The target is a Uma2 family endonuclease from Bacillaceae, possibly a single domain of the protein.

Target sequence: MFGSNLQVVFLFEDEQKGTKNVTVMPDLSIICDRTKLRQGRCYGAPDLVVEVLSPSTAHNDRLLKRHYYEKAGVREYWLVDYQHQVMEKYVWQSGTFQLEDVYDATNGAAASTTFPEVRFSVKEIFAFLTS

Starting binder, a 73-residue minibinder: DKIRRNIILFLLSFAENAAKALRLKAKREGNPAEELLEEMEKELKELKEKVKKDPEAYKFVKMSFVVIAFFPN

Co-folded model of the target and the binder:
């Protein structure tokens, strides 16, 4: 299986400060550009990233990851609140993430904007959860 | 551990749905990524079924799932 434990590396350039290396491990990534994949890492922005909140996830860590995805130009970002079964979909537009949709159990289907064929039942994707 | 298992099942479901949808797109378009996506879809489905059926299996699943799809532009 490709991609288990895939590190995503962002090399941010600043002419006065040099290269800043930021490494993250998104919970899920969709990557269309194979040239970004080297030595078991992704160099540069995945096309779509999913992050699932857990009770142990610090709020500041989540905001920092979102910031880096936004700065790197990740095209689509999903934030999943597993406990409340809510999914927020953000789309990169003009340098920033814009909240495009919020999905919960009252919605029949959710879909990716970047990959419209990627769609699923909101109820079914949460169906394996236990309380 | 119960929370981690549920998160893993959610991510596997998301990844499986993505791999299937992108494989079907690749098939329609004649994109060579179809074979890779088929392998990914199969592996994700098998892993999801293993995690569903064996209460201990999630302990050996590492997070950070990737779907690779080689769609130009």
């Amino acid at each position: 299986m490709f991609g288990s434990n895939l590190q995503v590396v962002f090399l941010f350039e600043d002419e006065q400060k040099g290269t800043k290396n930021v490494t993250v491990m998104p919970d899920l990534s969709i990557i269309c550009d194979r040239t970004k994949l080297r030595q078991g890492r992704c160099y540069g922005a995945p096309d779509l990233v999913v992050e699932v909140l857990s009770p142990s996830t610090a709020h500041n860590d989540r905001l920092l990851k979102r910031h880096y995805y936004e700065k790197a130009g990740v095209r689509e970002y999903w934030l999943v609140d597993y406990q409340h079964q809510v999914m927020e979909k953000y789309v990169w537009q003009s340098g920033t993430f814009q909240l495009e949709d919020v999905y919960d159990a009252t919605n029949g289907a959710a879909a990716s904007t970047t990959f419209p064929e990627v769609r699923f039942s909101v109820k079914e994707i949460f169906a394996f959860l236990t309380s | 551990d119960k929370i981690r298992r549920n998160i893993i099942l959610f991510l596997l479901s998301f990844a499986e749905n993505a791999a299937k949808a992108l494989r079907l797109k690749a098939k329609r378009e004649g994109n060579p990524a179809e074979e890779l996506l088929e392998e990914m879809e199969k592996e994700l489905k098998e892993l999801k079924e293993k995690v569903k059926k064996d209460p201990e299996a999630y302990k050996f699943v590492k997070m950070s799932f990737v779907v690779i799809a080689f769609f130009p532009n």

The site combines a largely hydrophobic surface, including the target's L28, V52, W78, I125 and F126, with a strand edge running from D27 to I31. The binder lays its first helix across the surface and pairs a short strand with the edge.

All structures and outcomes here are computed; none is measured. Each candidate is built on the baseline, the best design so far, and compared with it.

## Candidate 1: M63→N

The binder's loop residue M63 makes a backbone hydrogen bond with the target's N5. Is predicted binding weaker or stronger with M63→N?

Result: Neither, so the baseline stays. Asparagine only grazes the target's N5 and D27, while the binder's S64 trades a backbone bond with D27 for one with S4. The loop seems able to rearrange at little cost.

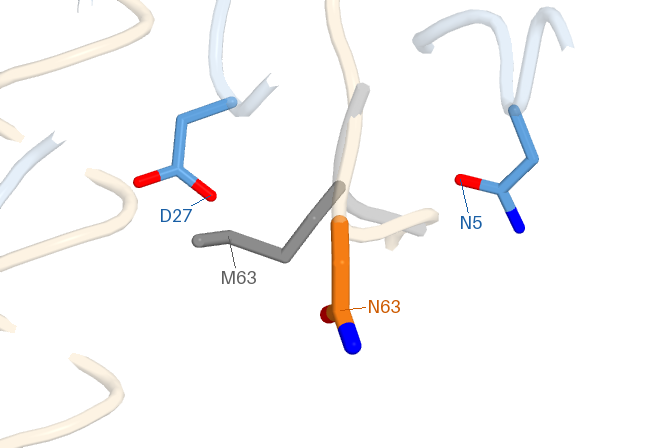
M63→N near the target's N5 and D27, with the old side chain gray, the new one orange and target residues blue. Throughout, dashed lines are the polar contacts of just the one model drawn; some don't hold up in repeat predictions, and the text doesn't count them.

## Candidate 2: F14→I

F14, on the binder's first helix, sits among the target's L28, V50, W78, F120 and I125. Does F14→I improve predicted binding?

Result: Yes, and this becomes the baseline. Isoleucine keeps L28, W78 and I125, and the binder's F10, S13 and A15 newly reach the target's L129, F128 and L28, respectively. Replacing the rigid ring with a smaller aliphatic group may let the helix settle better.

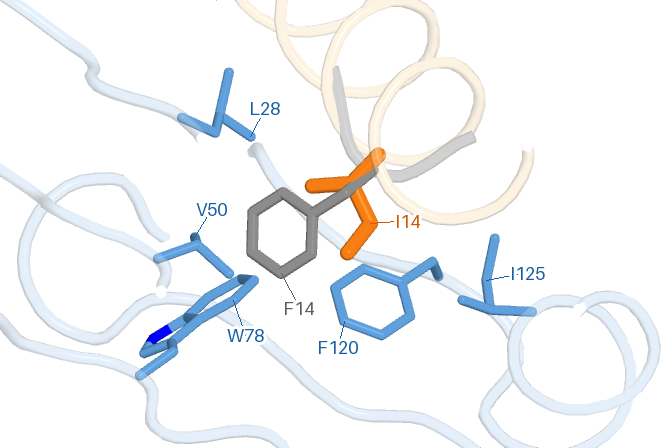
F14→I among the target's L28, V50, W78, F120 and I125.

## Candidate 3: K25→S/M63→L

The binder's K25, on the first helix, forms a salt bridge with the target's E117, while M63 now only brushes N5, M25 and D27. What happens to predicted affinity with K25→S/M63→L?

Result: It falls sharply. Serine is too short and lacks the charge for a salt bridge, and leucine makes little contact. The binder's F10 and I14 also lose the target's F126 and I125. The helix may sit less well, but neither edit can be singled out.

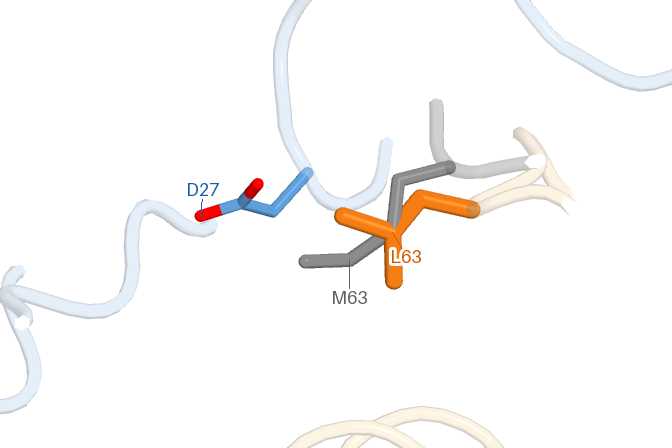
M63→L near the target's D27.

## Candidate 4: I7→T

I7, early in the binder's first helix, rests against the target's V52 and Y82. Would I7→T strengthen the modelled grip?

Result: No, it weakens it. Threonine keeps V52 but loses Y82, and the contacts recently gained by the binder's F10, S13 and A15 disappear. A smaller, more polar side chain probably covers this hydrophobic spot less well.

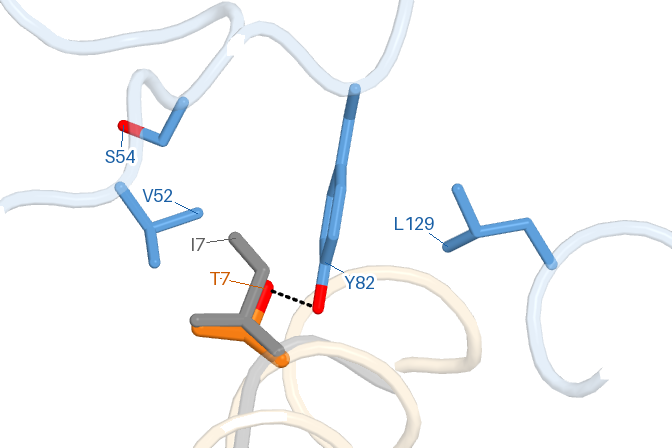
I7→T with the target's V52, S54, Y82 and L129.

## Candidate 5: A21→G

A21, on the binder's first helix, touches the target's E117 and V118. Is any binding penalty predicted from A21→G?

Result: None, and no bonus either, so the baseline stays. Glycine hardly reaches either residue, and the binder's K25 loses its salt bridge, while its N6 gains a hydrogen bond to the target's Y82. The lost contacts may be minor, or offset by gains.

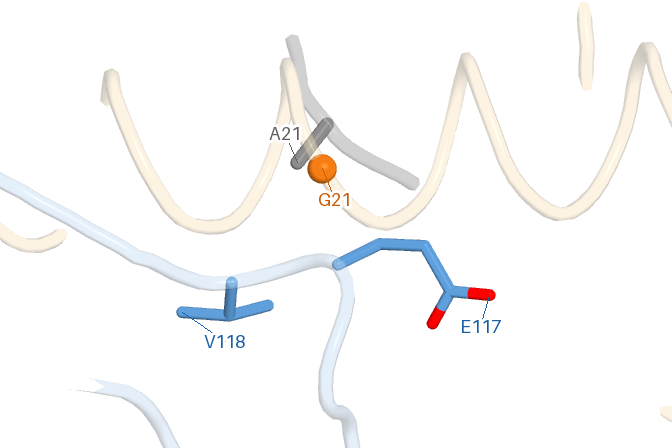
A21→G beside the target's E117 and V118.

## Candidate 6: E43→A/F70→L

The binder's E43, on the second helix, touches the target's F2, and F70, just past the binder's strand, leans on the target's R34. If we swap in E43→A/F70→L, does the predicted hold change?

Result: Yes, the binder loses much of its hold. Both new residues keep their partners, so their own contacts explain little. An aromatic ring can lie against arginine's charged group in a way leucine cannot, which might matter, but the edits are not separated.

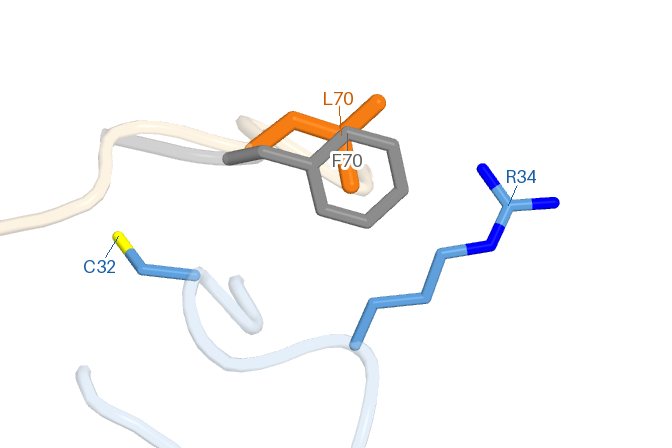
F70→L near the target's C32 and R34.

## Candidate 7: L11→M/F70→M

L11, on the binder's first helix, contacts the target's D27 and V52, and F70 meets its R34. Is the binder expected to be weaker or stronger with L11→M/F70→M?

Result: Much weaker. Yet M11 adds the target's L28 and V50, and M70 keeps R34 and adds a backbone bond to C32. Extra contacts need not mean a better fit. Losing the ring at 70 is again a suspect, though M11 could also crowd the helix.

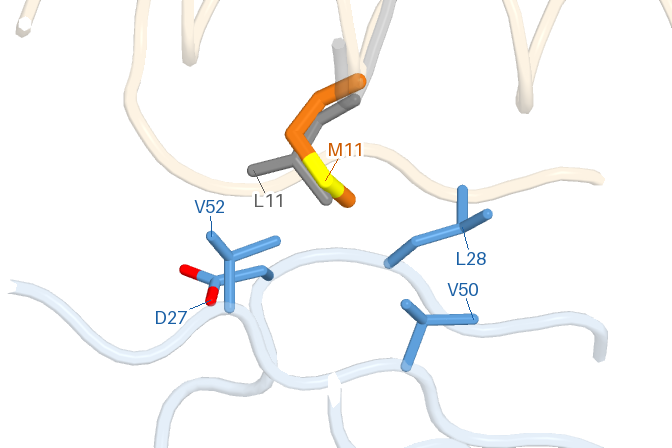
L11→M among the target's D27, L28, V50 and V52.

## Candidate 8: L44→R

L44, on the binder's second helix, lies against the target's F2. Does L44→R improve predicted binding?

Result: No, it makes it far worse. Arginine leaves F2 and only skims the target's G3 and S4, while the binder's I14 and A15 lose W78 and L28. A long, charged side chain in a hydrophobic position may disturb the binder's own packing as well as the interface.

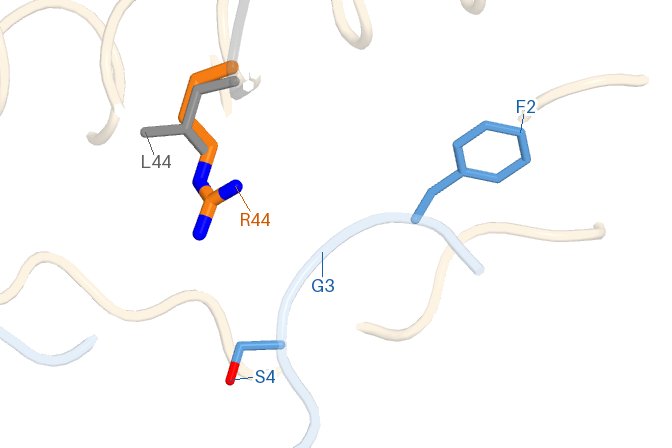
L44→R near the target's F2, G3 and S4.

## Candidate 9: I14→M

The binder's I14 nestles against the target's L28, W78 and I125. What happens to computed affinity when I14→M is introduced?

Result: It holds steady, and isoleucine stays. Methionine keeps I125 and exchanges L28 and W78 for V50 and F120. Both side chains are aliphatic and less bulky than the original phenylalanine, which may matter more than their exact partners.

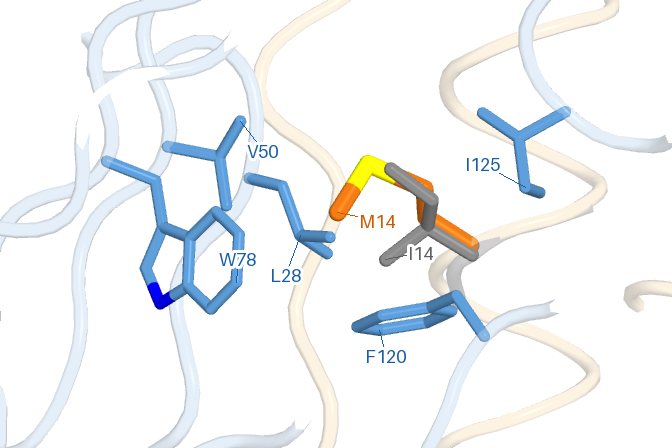
I14→M among the target's L28, V50, W78, F120 and I125.

## Candidate 10: L11→V/E43→L

The binder's L11 touches the target's D27 and V52, and E43 touches its F2. Would L11→V/E43→L strengthen the predicted grip?

Result: No, it stays roughly where it was, and neither edit is kept. Valine retains only D27, and L43 has no lasting target contact, though the binder's K50 and F60 now meet F2. Both positions seem to have some latitude, which adds suspicion to F70→L in candidate 6.

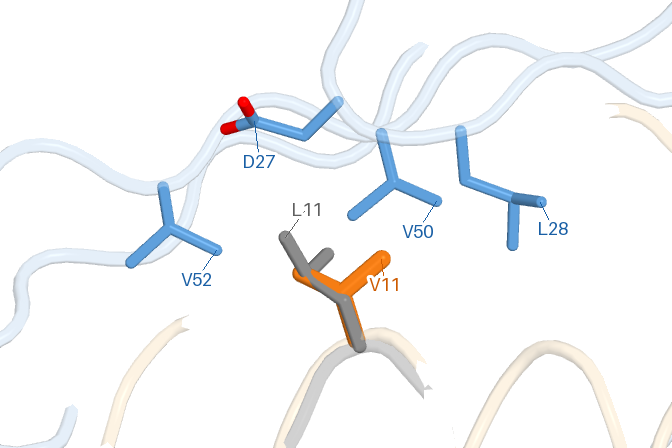
L11→V with the target's D27, L28, V50 and V52.

## Candidate 11: F10→I/M40→Q

F10, on the binder's first helix, contacts the target's V52, V80, I125, F126 and L129. M40, on the second helix, touches the target's F2. Is there a predicted penalty from F10→I/M40→Q?

Result: None; it's a bonus, and both edits join the baseline. I10 keeps I125 and F126 and now meets Y82 and F128, while Q40 makes no steady contact. The binder's N6 gains a hydrogen bond to the target's Y82, and I14 reaches F120. A smaller side chain may again seat the helix better, although the credit belongs to the pair.

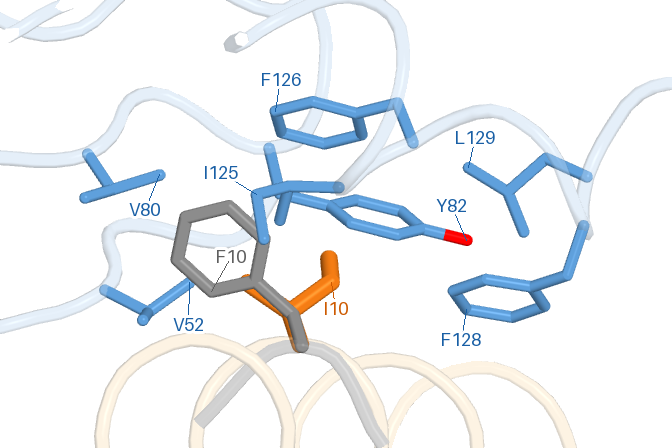
F10→I among the target's V52, V80, Y82, I125, F126, F128 and L129.

## Candidate 12: N73→Q

N73, the binder's last residue, has no persistent contact with the target. With N73→Q swapped in, does the modelled binder hold on any differently?

Result: Not really, and the baseline stays. Glutamine makes no steady contact either, as one might expect of a conservative edit at a chain end.

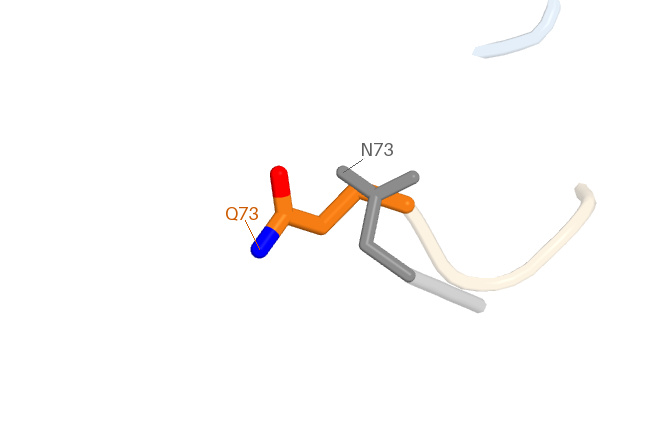
N73→Q, with no target residue close enough to draw.

## Candidate 13: L11→E/F70→W

The binder's L11 still meets the target's D27 and V52, and F70 its R34. Is predicted binding weaker or stronger with L11→E/F70→W?

Result: Far weaker. E11 puts a negative charge beside the target's acidic D27, and the binder's S64 loses its hydrogen bonds to the target's L6. Repulsion is a plausible cause. Tryptophan still touches R34, but may share the blame, so an aromatic ring at 70 cannot be assumed sufficient.

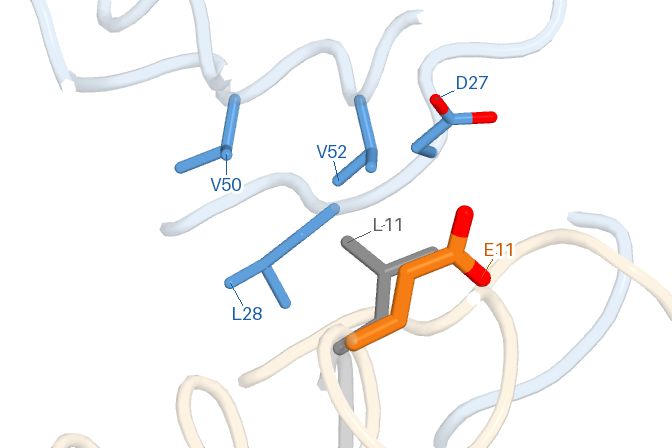
L11→E near the target's D27, L28, V50 and V52.

## Candidate 14: A15→I/N17→Q

On the binder's first helix, A15 touches the target's L28 and N17 touches its F120. Does A15→I/N17→Q improve computed binding?

Result: No, it makes it much worse. Isoleucine still meets L28, while glutamine only brushes R119, F120 and I125. Both side chains grow, possibly beyond the room available, but the contacts do not show which is responsible.

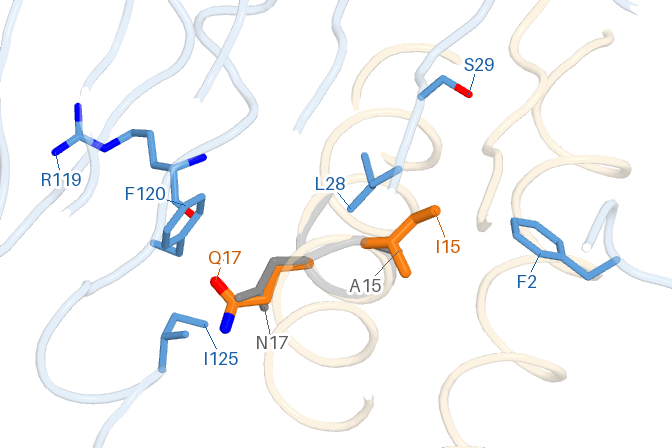
A15→I/N17→Q near the target's F2, L28, S29, R119, F120 and I125.

## Candidate 15: I10→W/N17→W

The binder's I10 contacts the target's Y82, I125, F126 and F128, and N17 rests on its F120. What happens to predicted affinity with I10→W/N17→W?

Result: It falls steeply. W10 spreads across the target's V52, V80, F120, I125, F128 and L129, and W17 meets F120 and I125. However, the binder's N6 loses Y82 and I14 loses W78. Together, the large rings probably push the helix out of position.

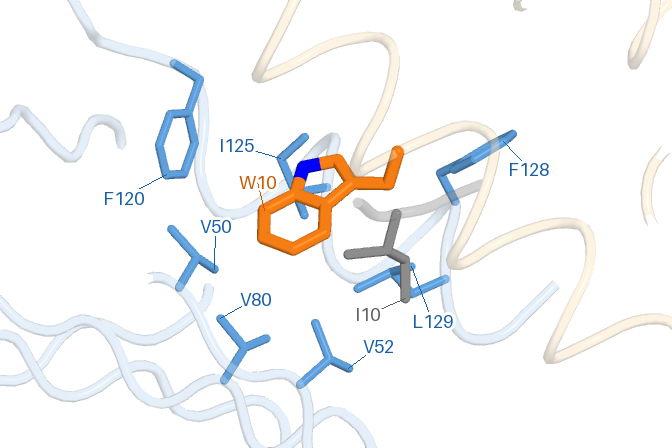
I10→W among the target's V50, V52, V80, F120, I125, F128 and L129.

## Candidate 16: A21→G

In the current baseline, the binder's A21 still touches the target's E117 and V118. Would A21→G strengthen the predicted grip now?

Result: No, it stays about level, and alanine remains. Again these contacts fade and the binder's K25 loses its salt bridge, while its I14 gains the target's V50. The salt bridge thus looks dispensable, and its loss alone may not explain candidate 3.

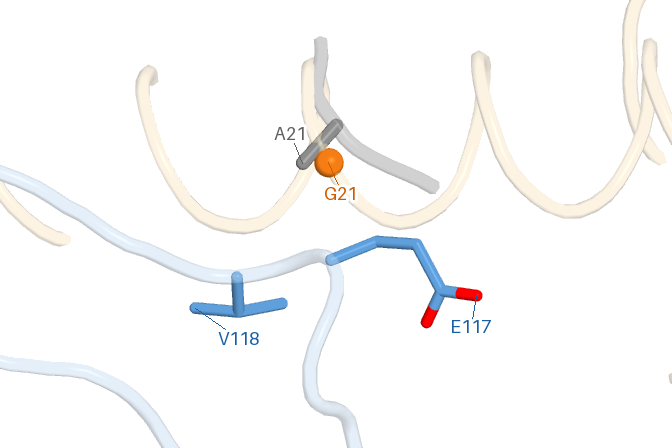
A21→G next to the target's E117 and V118.

## Candidate 17: S64→N/I68→L

The binder's loop residue S64 hydrogen-bonds to the backbone of the target's N5, L6 and P26 and touches M25. I68, on the binder's strand, contacts the target's L37. Is any penalty expected from S64→N/I68→L?

Result: None, and no bonus either, so the baseline stays. Asparagine gives up N5 and L6 but bonds to the backbone of M25 and P26, while leucine keeps L37 and adds I31. Each edit preserves the chemical character of its position, which may explain the tolerance.

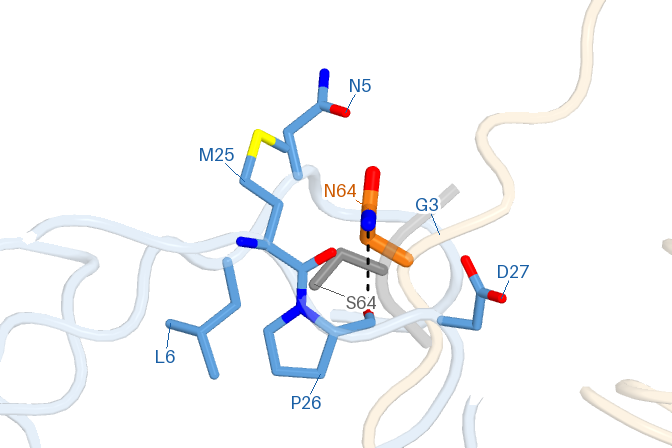
S64→N near the target's G3, N5, L6, M25, P26 and D27.

## The final design

The best design is candidate 11, which carries F10→I/F14→I/M40→Q. It is predicted to bind far better than the starting binder, with a confidently modelled interface.

Final sequence: DKIRRNIILILLSIAENAAKALRLKAKREGNPAEELLEEQEKELKELKEKVKKDPEAYKFVKMSFVVIAFFPN

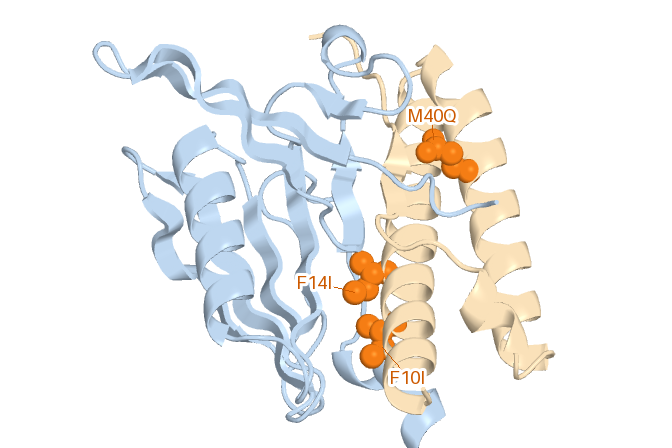
The final complex, with the target pale blue, the binder pale orange and side chains that differ from the start as orange spheres.

## What this target wants

The predictions favor a helix that meets the hydrophobic surface with medium-sized aliphatic side chains. Binder position 14 does better with isoleucine or methionine than with phenylalanine, and position 7 prefers isoleucine to threonine against the target's V52. Isoleucine at 10, facing the target's Y82, I125, F126 and F128, is favored together with glutamine at 40. Position 11 appears to suit leucine or valine.

The other half of the modelled interface is backbone pairing of the binder's F65, V67 and A69 with the target's D27, S29 and I31. Beside it, phenylalanine is the safest choice at 70, against the target's R34: every candidate replacing it fares far worse in prediction, though always with a second edit. Binder positions 21, 63, 64, 68 and 73 tolerate the modest changes seen in the neutral candidates.

The predictions argue against arginine in place of the binder's L44 and, less certainly because the edits come in pairs, against an acid at 11 beside the target's D27 or added bulk at 10, 15 and 17. They favor a well-seated helix over side chains that simply touch more of the target.